Client: An arginine stands out beside a patch of cysteines and methionines on my target, a LOB domain-containing protein.

Its sequence is: MANPTRCAGCRYLRRRCPEDCVLAPYFLSSNPERFICVHRIFGASNVSRMLMQLPVVHRAAAADCMSYEAANRVRDPVYGCTGIIYQLQQQIAMLERELAKAQGEIAFYNAQQQEMNRDQDQGESSLFNASQQQPFHLDQQLLLHYYQLNLNP

My starting minibinder is: MKEEREEIKKILKGAKFAADNYKNIKDTEIGKIYLMIYKFELKNNLEKVPDDDKELKKEVKDLIKEIESLL

The predicted pose of the binder on its target:
């Protein structure tokens, strides 16, 4: 017995949609563009064969992966989704490196501030402690703060 | 024929890139499914390689084996 509403695949291919159609659960007629992309890149017969070779539990995820890959191959025919994943991974690595650098600068600033507080408690301080270890603008800000504390009555 | 050969070379290039970067995706169900999609594509296209193009046939077979070793 045929499906009462043909799936997107059988509708596009202008064929009868059998009750056991392997495409029907994953390529609903409500979203014809999903099937068109997959057919264009992989071919309907290849998609059917791949899904039939997979356990039923994995077929939905595989259809989603093929649909996503097909859409990305329109934009990048050679590398598809893997090319995008690679670019994003490079971006994440760069941001992690920048974060680590910023965290290190904050830690250094906090340690230098602690040294200035100890030196001021002893009634003496050294400009050298403030000036040697920080980015240019942080060193200037710390030195200015230190001088303001000592000059204001 | 010439167009089929060029299409197979594109599939080889994309699948090789995915296999080389598998360590970045290997621990996800999605990553394994992508590698299985590439393996299936290579196997399907192996049937299309002319019997006299032994070099291309070997390239496709070698990459299939490489992907299988990752799965």
């Amino acid at each position: 017995m045929a499906n009462p509403t043909r799936c997107a695949g059988c509708r596009y291919l202008r064929r009868r949609c059998p009750e056991d159609c392997v495409l029907a659960p994953y390529f609903l007629s409500s979203n014809p563009e999903r099937f068109i992309c997959v057919h264009r890149i992989f071919g309907a017969s290849n998609v059917s064969r791949m899904l039939m070779q997979l356990p039923v539990v994995h077929r939905a995820a595989a259809a989603d992966c093929m649909s996503y890959e097909a859409a990305n191959r329109v934009r990048d025919p050679v590398y598809g989704c893997t090319g995008i994943i690679y670019q994003l991974q490079q971006q994440i690595a760069m941001l992690e490196r920048e974060l680590a650098k910023a965290q290190g600068e904050i830690a250094f600033y906090n340690a230098q501030q602690q040294e200035m507080n100890r030196d001021q408690d002893q009634g003496e301080s050294s400009l050298f402690n403030a000036s040697q270890q920080q980015p240019f603008h942080l060193d200037q800000q710390l030195l200015l703060h230190y001088y303001q504390l000592n000059l204001n009555p | 024929m010439k167009e089929e050969r060029e299409e197979i070379k594109k599939i080889l290039k994309g699948a090789k890139f995915a296999a080389d970067n598998y360590k970045n995706i290997k621990d996800t169900e999605i990553g394994k499914i992508y590698l299985m999609i590439y393996k299936f594509e290579l196997k399907n296209n192996l049937e299309k390689v002319p019997d006299d193009d032994k070099e291309l046939k070997k390239e496709v077979k070698d990459l299939i084996k490489e992907i299988e070793s990752l799965l």

Consultant: All structures and binding outcomes here are computed predictions, not measurements. Replaced positions belong to the binder, and the residues they touch belong to the target.

Client: Binder N24 grazes target Q89. Would N to Q at position 24 outcompete the starting design?

Consultant: Plausibly not; they look evenly matched. Glutamine merely grazes Y86 instead. The start remains the incumbent, the design each mutant builds on until one beats it.

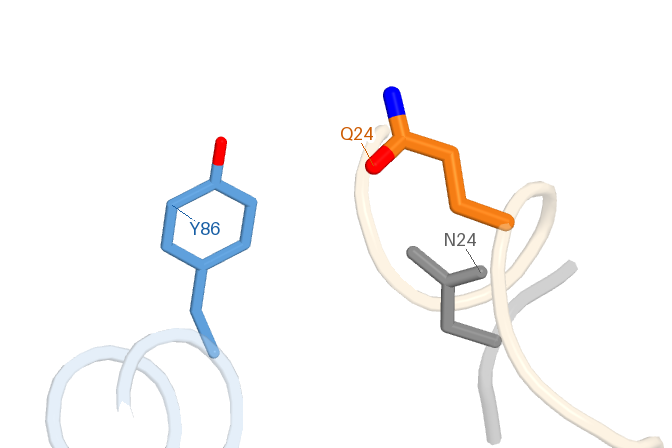
N to Q at position 24 near Y86, with the old side chain overlaid in gray, the new in orange and target residues in blue. In every panel, a dashed line is a polar contact in that particular model; the text counts only contacts that most of the models share.

Client: E41 forms a salt bridge with R73. Is binding better with E to K at position 41?

Consultant: No, it is predicted to be worse. No reliable pose emerges, probably because lysine puts a positive charge against arginine.

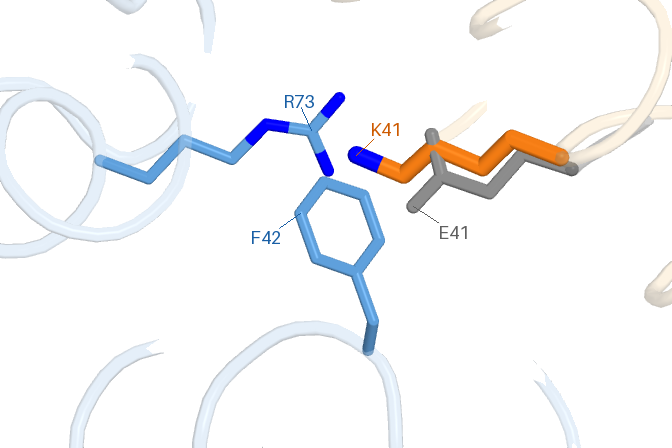
E to K at position 41, laid onto the earlier pose, with target F42 and R73.

Client: How is binding affected if that bridge gives way to E to Y at position 41?

Consultant: It isn't, really, in the model. Tyrosine rests against F42 and R73, and binder F17 and N21 gain contacts, perhaps offsetting the lost bridge.

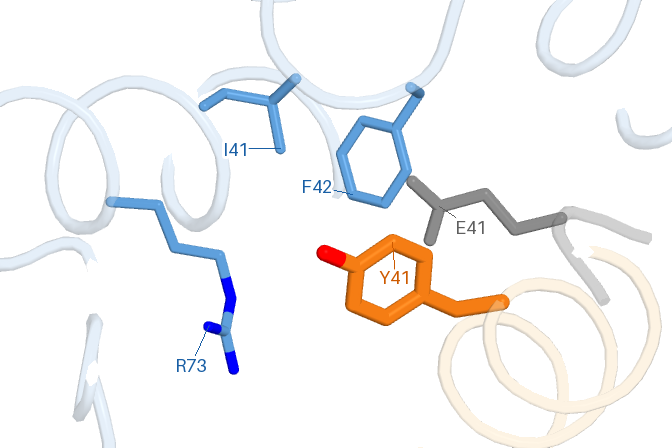
E to Y at position 41, with target I41, F42 and R73.

Client: K13 touches V78 and Y79, while E29 and Y38 hydrogen-bond to H58 and E69, respectively. Is K to L at position 13, E to Y at 29 and Y to D at 38 better, worse or the same?

Consultant: Worse, by prediction, with no dependable pose. Aspartate may repel target E69, but no replacement is isolated.

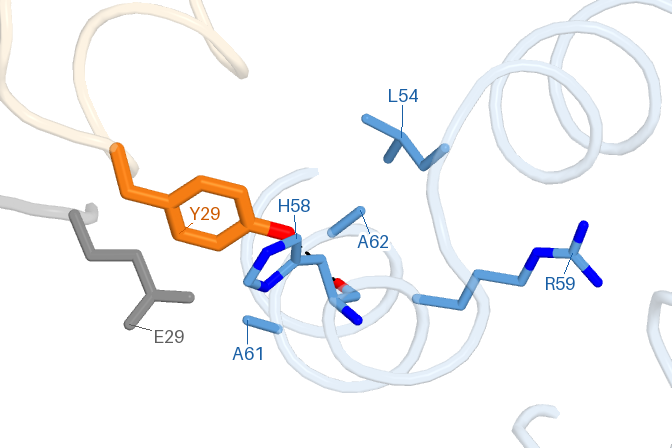
E to Y at position 29, with target H58 and its neighbors.

Client: Would E to D at position 29, shortening that partner of H58, outcompete the incumbent?

Consultant: Plausibly not; they look level. Aspartate loses the hydrogen bond, suggesting it contributes little.

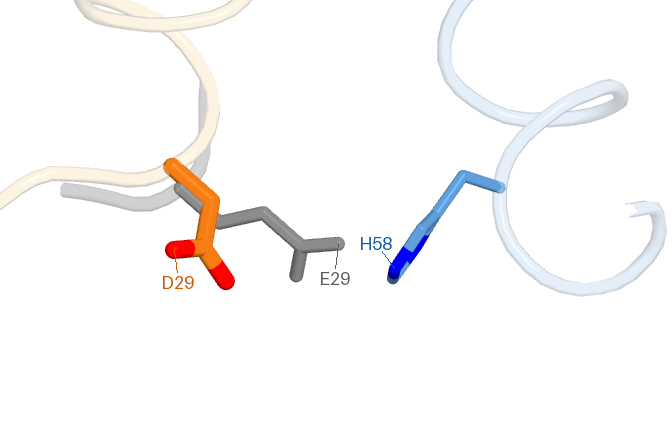
E to D at position 29, with target H58.

Client: F17 lies against Y79, T82 and Y86, I25 has no steady partner, and E41 pairs with R73. Does F to L at position 17, I to M at 25 and E to K at 41 improve binding?

Consultant: No, predicted binding is far worse, and the pose is uncertain. Lysine already hurts alone; losing the aromatic ring may compound that.

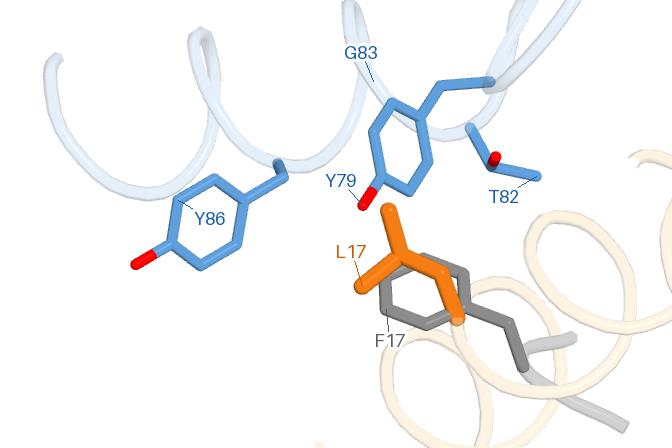
F to L at position 17, with target Y79, T82, G83 and Y86.

Client: Y34 meets C65, E69 and C81. How does Y to F at position 34 affect binding?

Consultant: Positively, in the model, making this the incumbent. Phenylalanine keeps both cysteine contacts, and binder Y38 gains a hydrogen bond to T82. This largely nonpolar spot may prefer a ring without a hydroxyl, which is costly to bury.

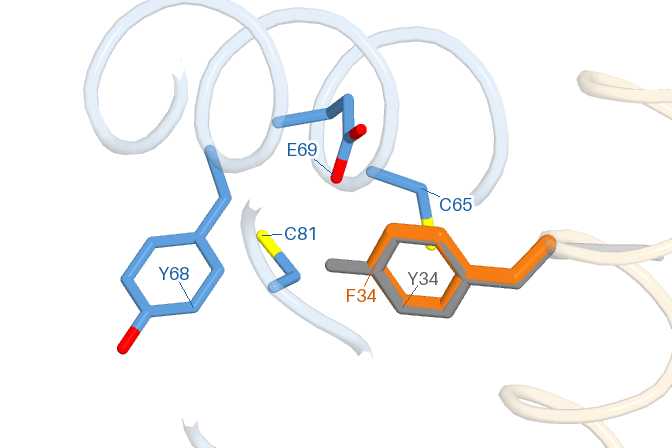
Y to F at position 34, with target C65, Y68, E69 and C81.

Client: K10 brushes V78, F34 covers the cysteines, and I37 nestles among F42, M50, C65 and M66. Where does K to G at position 10, F to L at 34 and I to M at 37 rank?

Consultant: Far worse, by prediction, with no trustworthy pose. Reshaping two central side chains may spoil the fit, and glycine may loosen the helix.

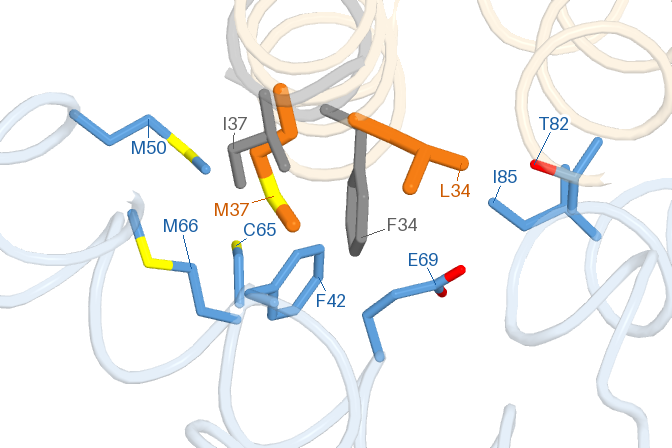
I to M at position 37 and F to L at 34, with target F42, M50, C65 and M66.

Client: Would K to R at position 10, beside V78, beat the incumbent?

Consultant: Plausibly not; expect a tie. Arginine leans on P77 and V78, apparently too peripheral a gain to matter.

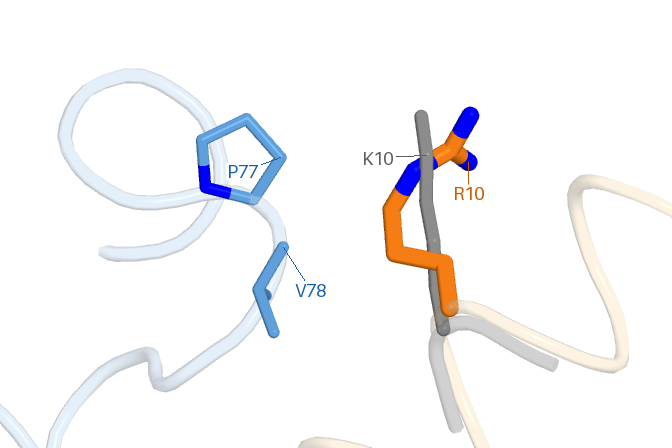
K to R at position 10, with target P77 and V78.

Client: I11 grazes R73, Y38 bonds to E69 and T82, and F40 spans N46, R49, M50 and Q53. Is binding better with I to R at position 11, Y to N at 38 and F to Q at 40?

Consultant: No, it is modelled as about the same. Asparagine loses those bonds, but glutamine hydrogen-bonds to Q53, and arginine to the backbone of P77 and V78, despite nearing positive R73. Gains and losses may cancel.

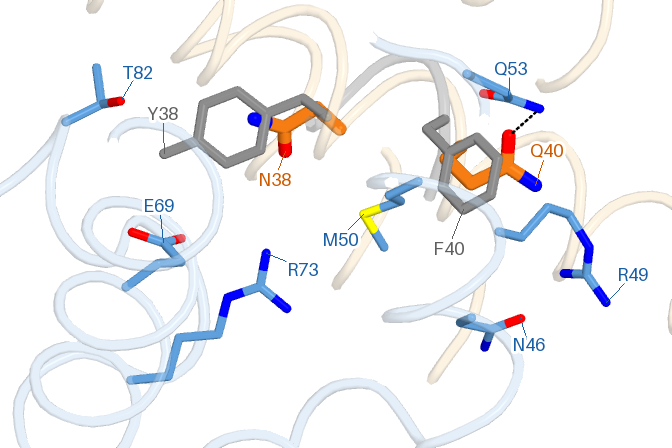
F to Q at position 40 and Y to N at 38, with target M50, Q53, E69 and R73.

Client: G14 skims V78 and Y79, I33 touches A61, A62 and C65, and N44 bonds to N46. How does G to E at position 14, I to M at 33 and N to Y at 44 affect binding?

Consultant: Negatively, by prediction. Methionine keeps the same partners, and tyrosine reaches R49 and M50. Glutamate bridges to R73 but approaches negative E69, while binder K13 and F17 lose Y79, suggesting a displaced first helix.

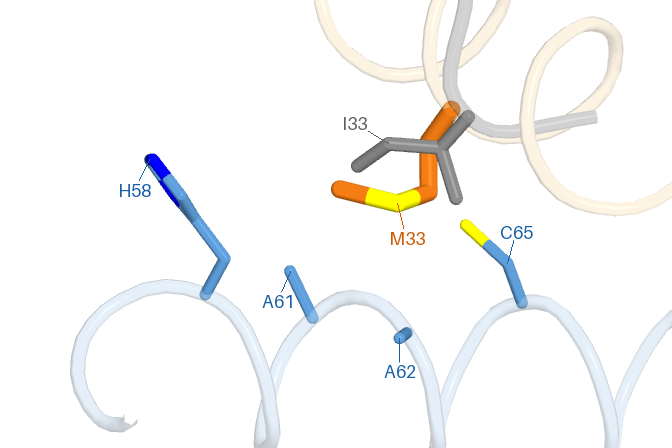
I to M at position 33, with target H58, A61, A62 and C65.

Client: A18 sits against T82. Is A to L at position 18 better, worse or the same?

Consultant: Worse, in the model. Leucine still touches T82, but binder Y38 loses its bond there, so the extra bulk probably crowds it.

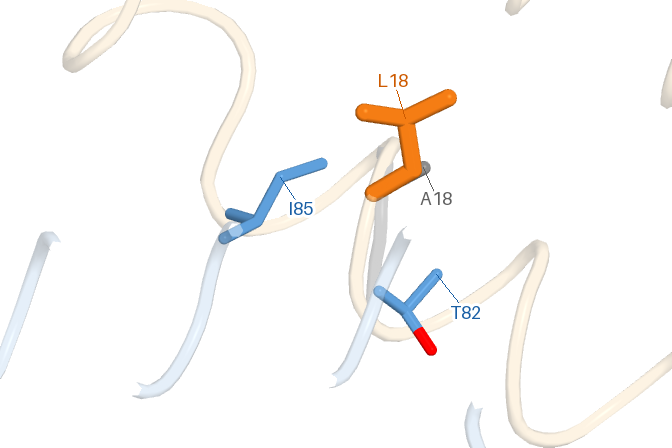
A to L at position 18, old binder overlaid, with target T82 and I85.

Client: N24 now has a backbone hydrogen bond with Q89. Would N to K at position 24 outcompete the incumbent?

Consultant: No, plausibly it would lose. Lysine finds no lasting contact, and the missing bond may be the cost.

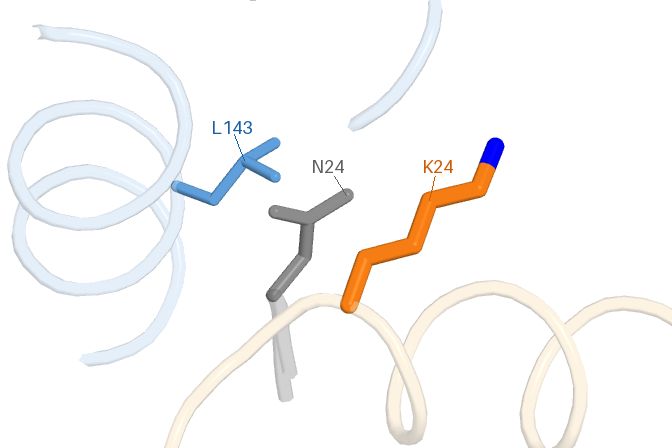
N to K at position 24, old binder overlaid, with target L143.

Client: N21 touches Y86, N24 has that Q89 bond, and loop residue P50 has no steady partner. Does N to V at position 21, N to K at 24 and P to S at 50 improve binding?

Consultant: Yes, predicted binding is far better, and all three carry forward. Valine contacts T82, I85 and Y86, with a backbone bond to Q89, while binder Y22 bonds to T82. Lysine only grazes Q89, and serine stays free. Valine's nonpolar packing is the likeliest cause, though it isn't isolated.

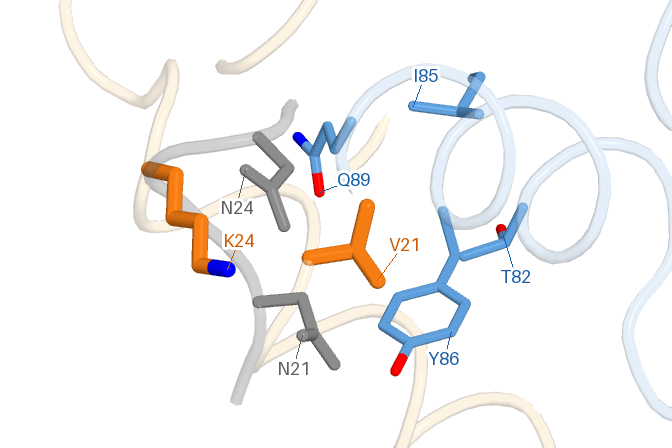
N to V at position 21 and N to K at 24, with target T82, I85, Y86 and Q89.

Client: K24 grazes Q89, E29 bonds to H58, and F34 covers the cysteines. How does K to R at position 24, E to V at 29 and F to M at 34 affect binding?

Consultant: Hardly at all, by prediction. Arginine stays marginal, valine loses H58, and methionine meets C65 and E69, perhaps an adequate nonpolar substitute.

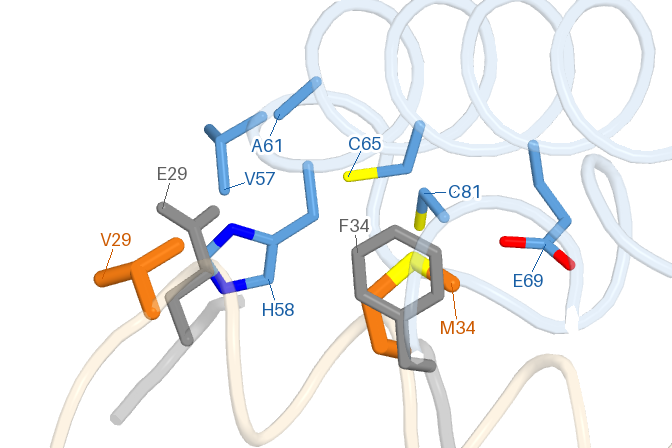
F to M at position 34 and E to V at 29, with target H58, C65, E69 and C81.

Client: A18 now skims T82, F34 meets the cysteines, and M36 touches L54. How does A to E at position 18, F to Y at 34 and M to Q at 36 compare?

Consultant: Far worse, in the model, with no convincing pose. A charge in tight quarters may add to the restored hydroxyl's cost.

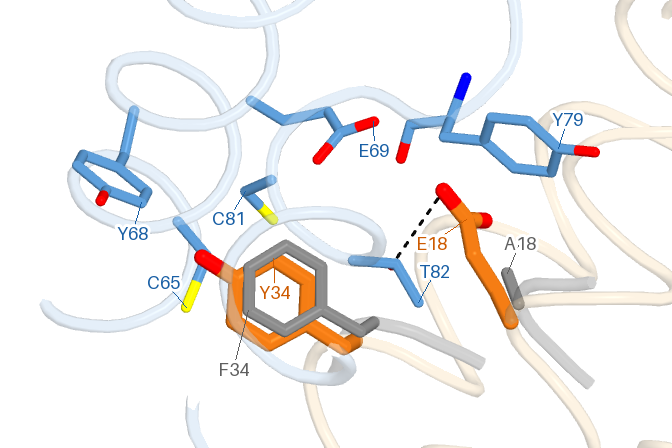
F to Y at position 34 and A to E at 18, with target C65, E69, C81 and T82.

Client: A18 borders T82, I37 fills the patch around M66, and F40 covers N46, R49 and M50. Would A to Q at position 18, I to Y at 37 and F to E at 40 beat the incumbent?

Consultant: No, plausibly it would lose heavily. The pose is unresolved, but larger residues at 18 and 37 may not fit.

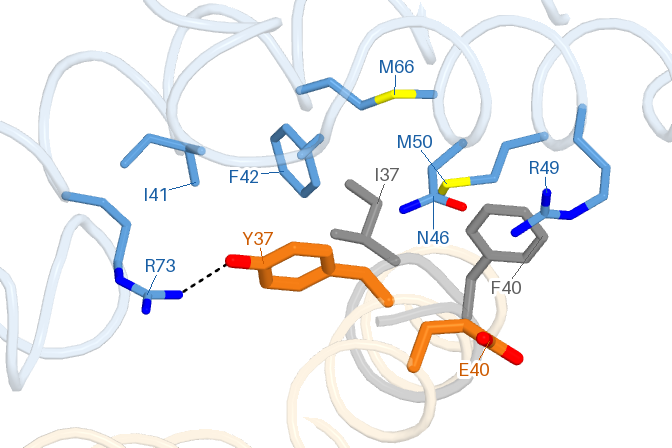
I to Y at position 37 and F to E at 40, with target F42, R49, M50 and M66.

Client: F34 touches the cysteines, Y38 bonds to E69, and N44 to N46. Is binding better with F to Y at position 34, Y to D at 38 and N to D at 44?

Consultant: No, it is predicted to be far worse. Positions 34 and 44 keep their partners, but D38 loses E69. Since an earlier mutant tolerates asparagine there, I suspect the negative charge, alongside the hydroxyl at 34.

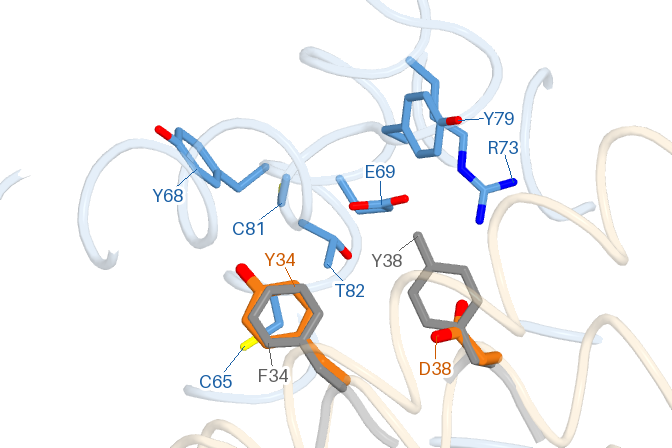
F to Y at position 34 and Y to D at 38, with target C65, E69, R73 and C81.

Client: E7 and K32 lack steady partners, and M36 touches L54. How does E to K at position 7, K to F at 32 and M to V at 36 affect binding?

Consultant: Positively, by prediction, so all three stay. Phenylalanine lies against H58, valine meets M50, and lysine remains free. Broader nonpolar coverage may explain it, though the credit can't be divided.

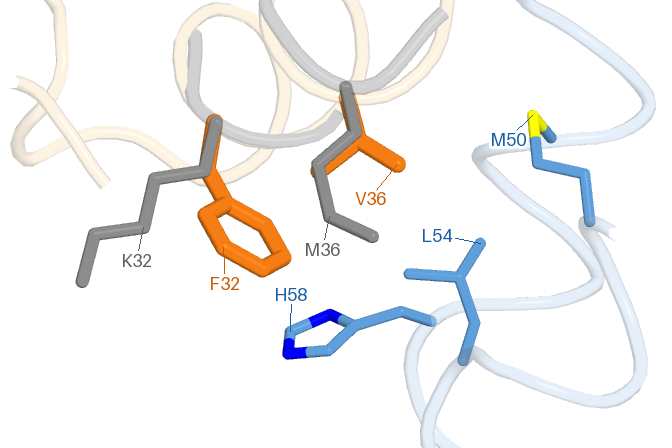
M to V at position 36 and K to F at 32, with target M50, L54 and H58.

Client: Which design is best overall?

Consultant: That one, predicted to bind far better than the start, with a confidently modelled interface. It carries K7, V21, K24, F32, F34, V36 and S50.

Its sequence is: MKEEREKIKKILKGAKFAADVYKKIKDTEIGFIFLVIYKFELKNNLEKVSDDDKELKKEVKDLIKEIESLL

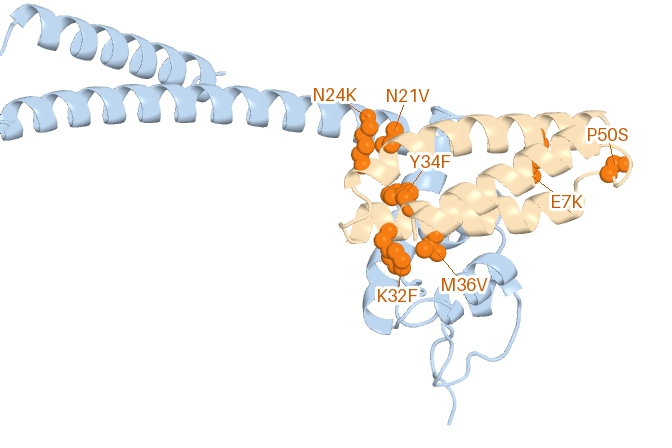
The final complex, with the target pale blue, the binder pale orange and changed side chains as orange spheres.

Client: What does this target want from a binder?

Consultant: The predictions favor a nonpolar face on two helices. On the second, binder I33, F34 and I37 cover the patch around target C65, with phenylalanine preferred to tyrosine at 34, flanked by F32, V36 and F40. On the first, binder F17 and V21 cover target T82 and Y86, with a small residue at 18 and perhaps 14. Target R73 accepts glutamate or tyrosine at binder position 41, while 10 and 29 tolerate conservative replacements.

They disfavor lysine at 41 and bulk at 18. On the weaker evidence of combined replacements, they also argue against aspartate at 38 and against giving up binder F17 or I37.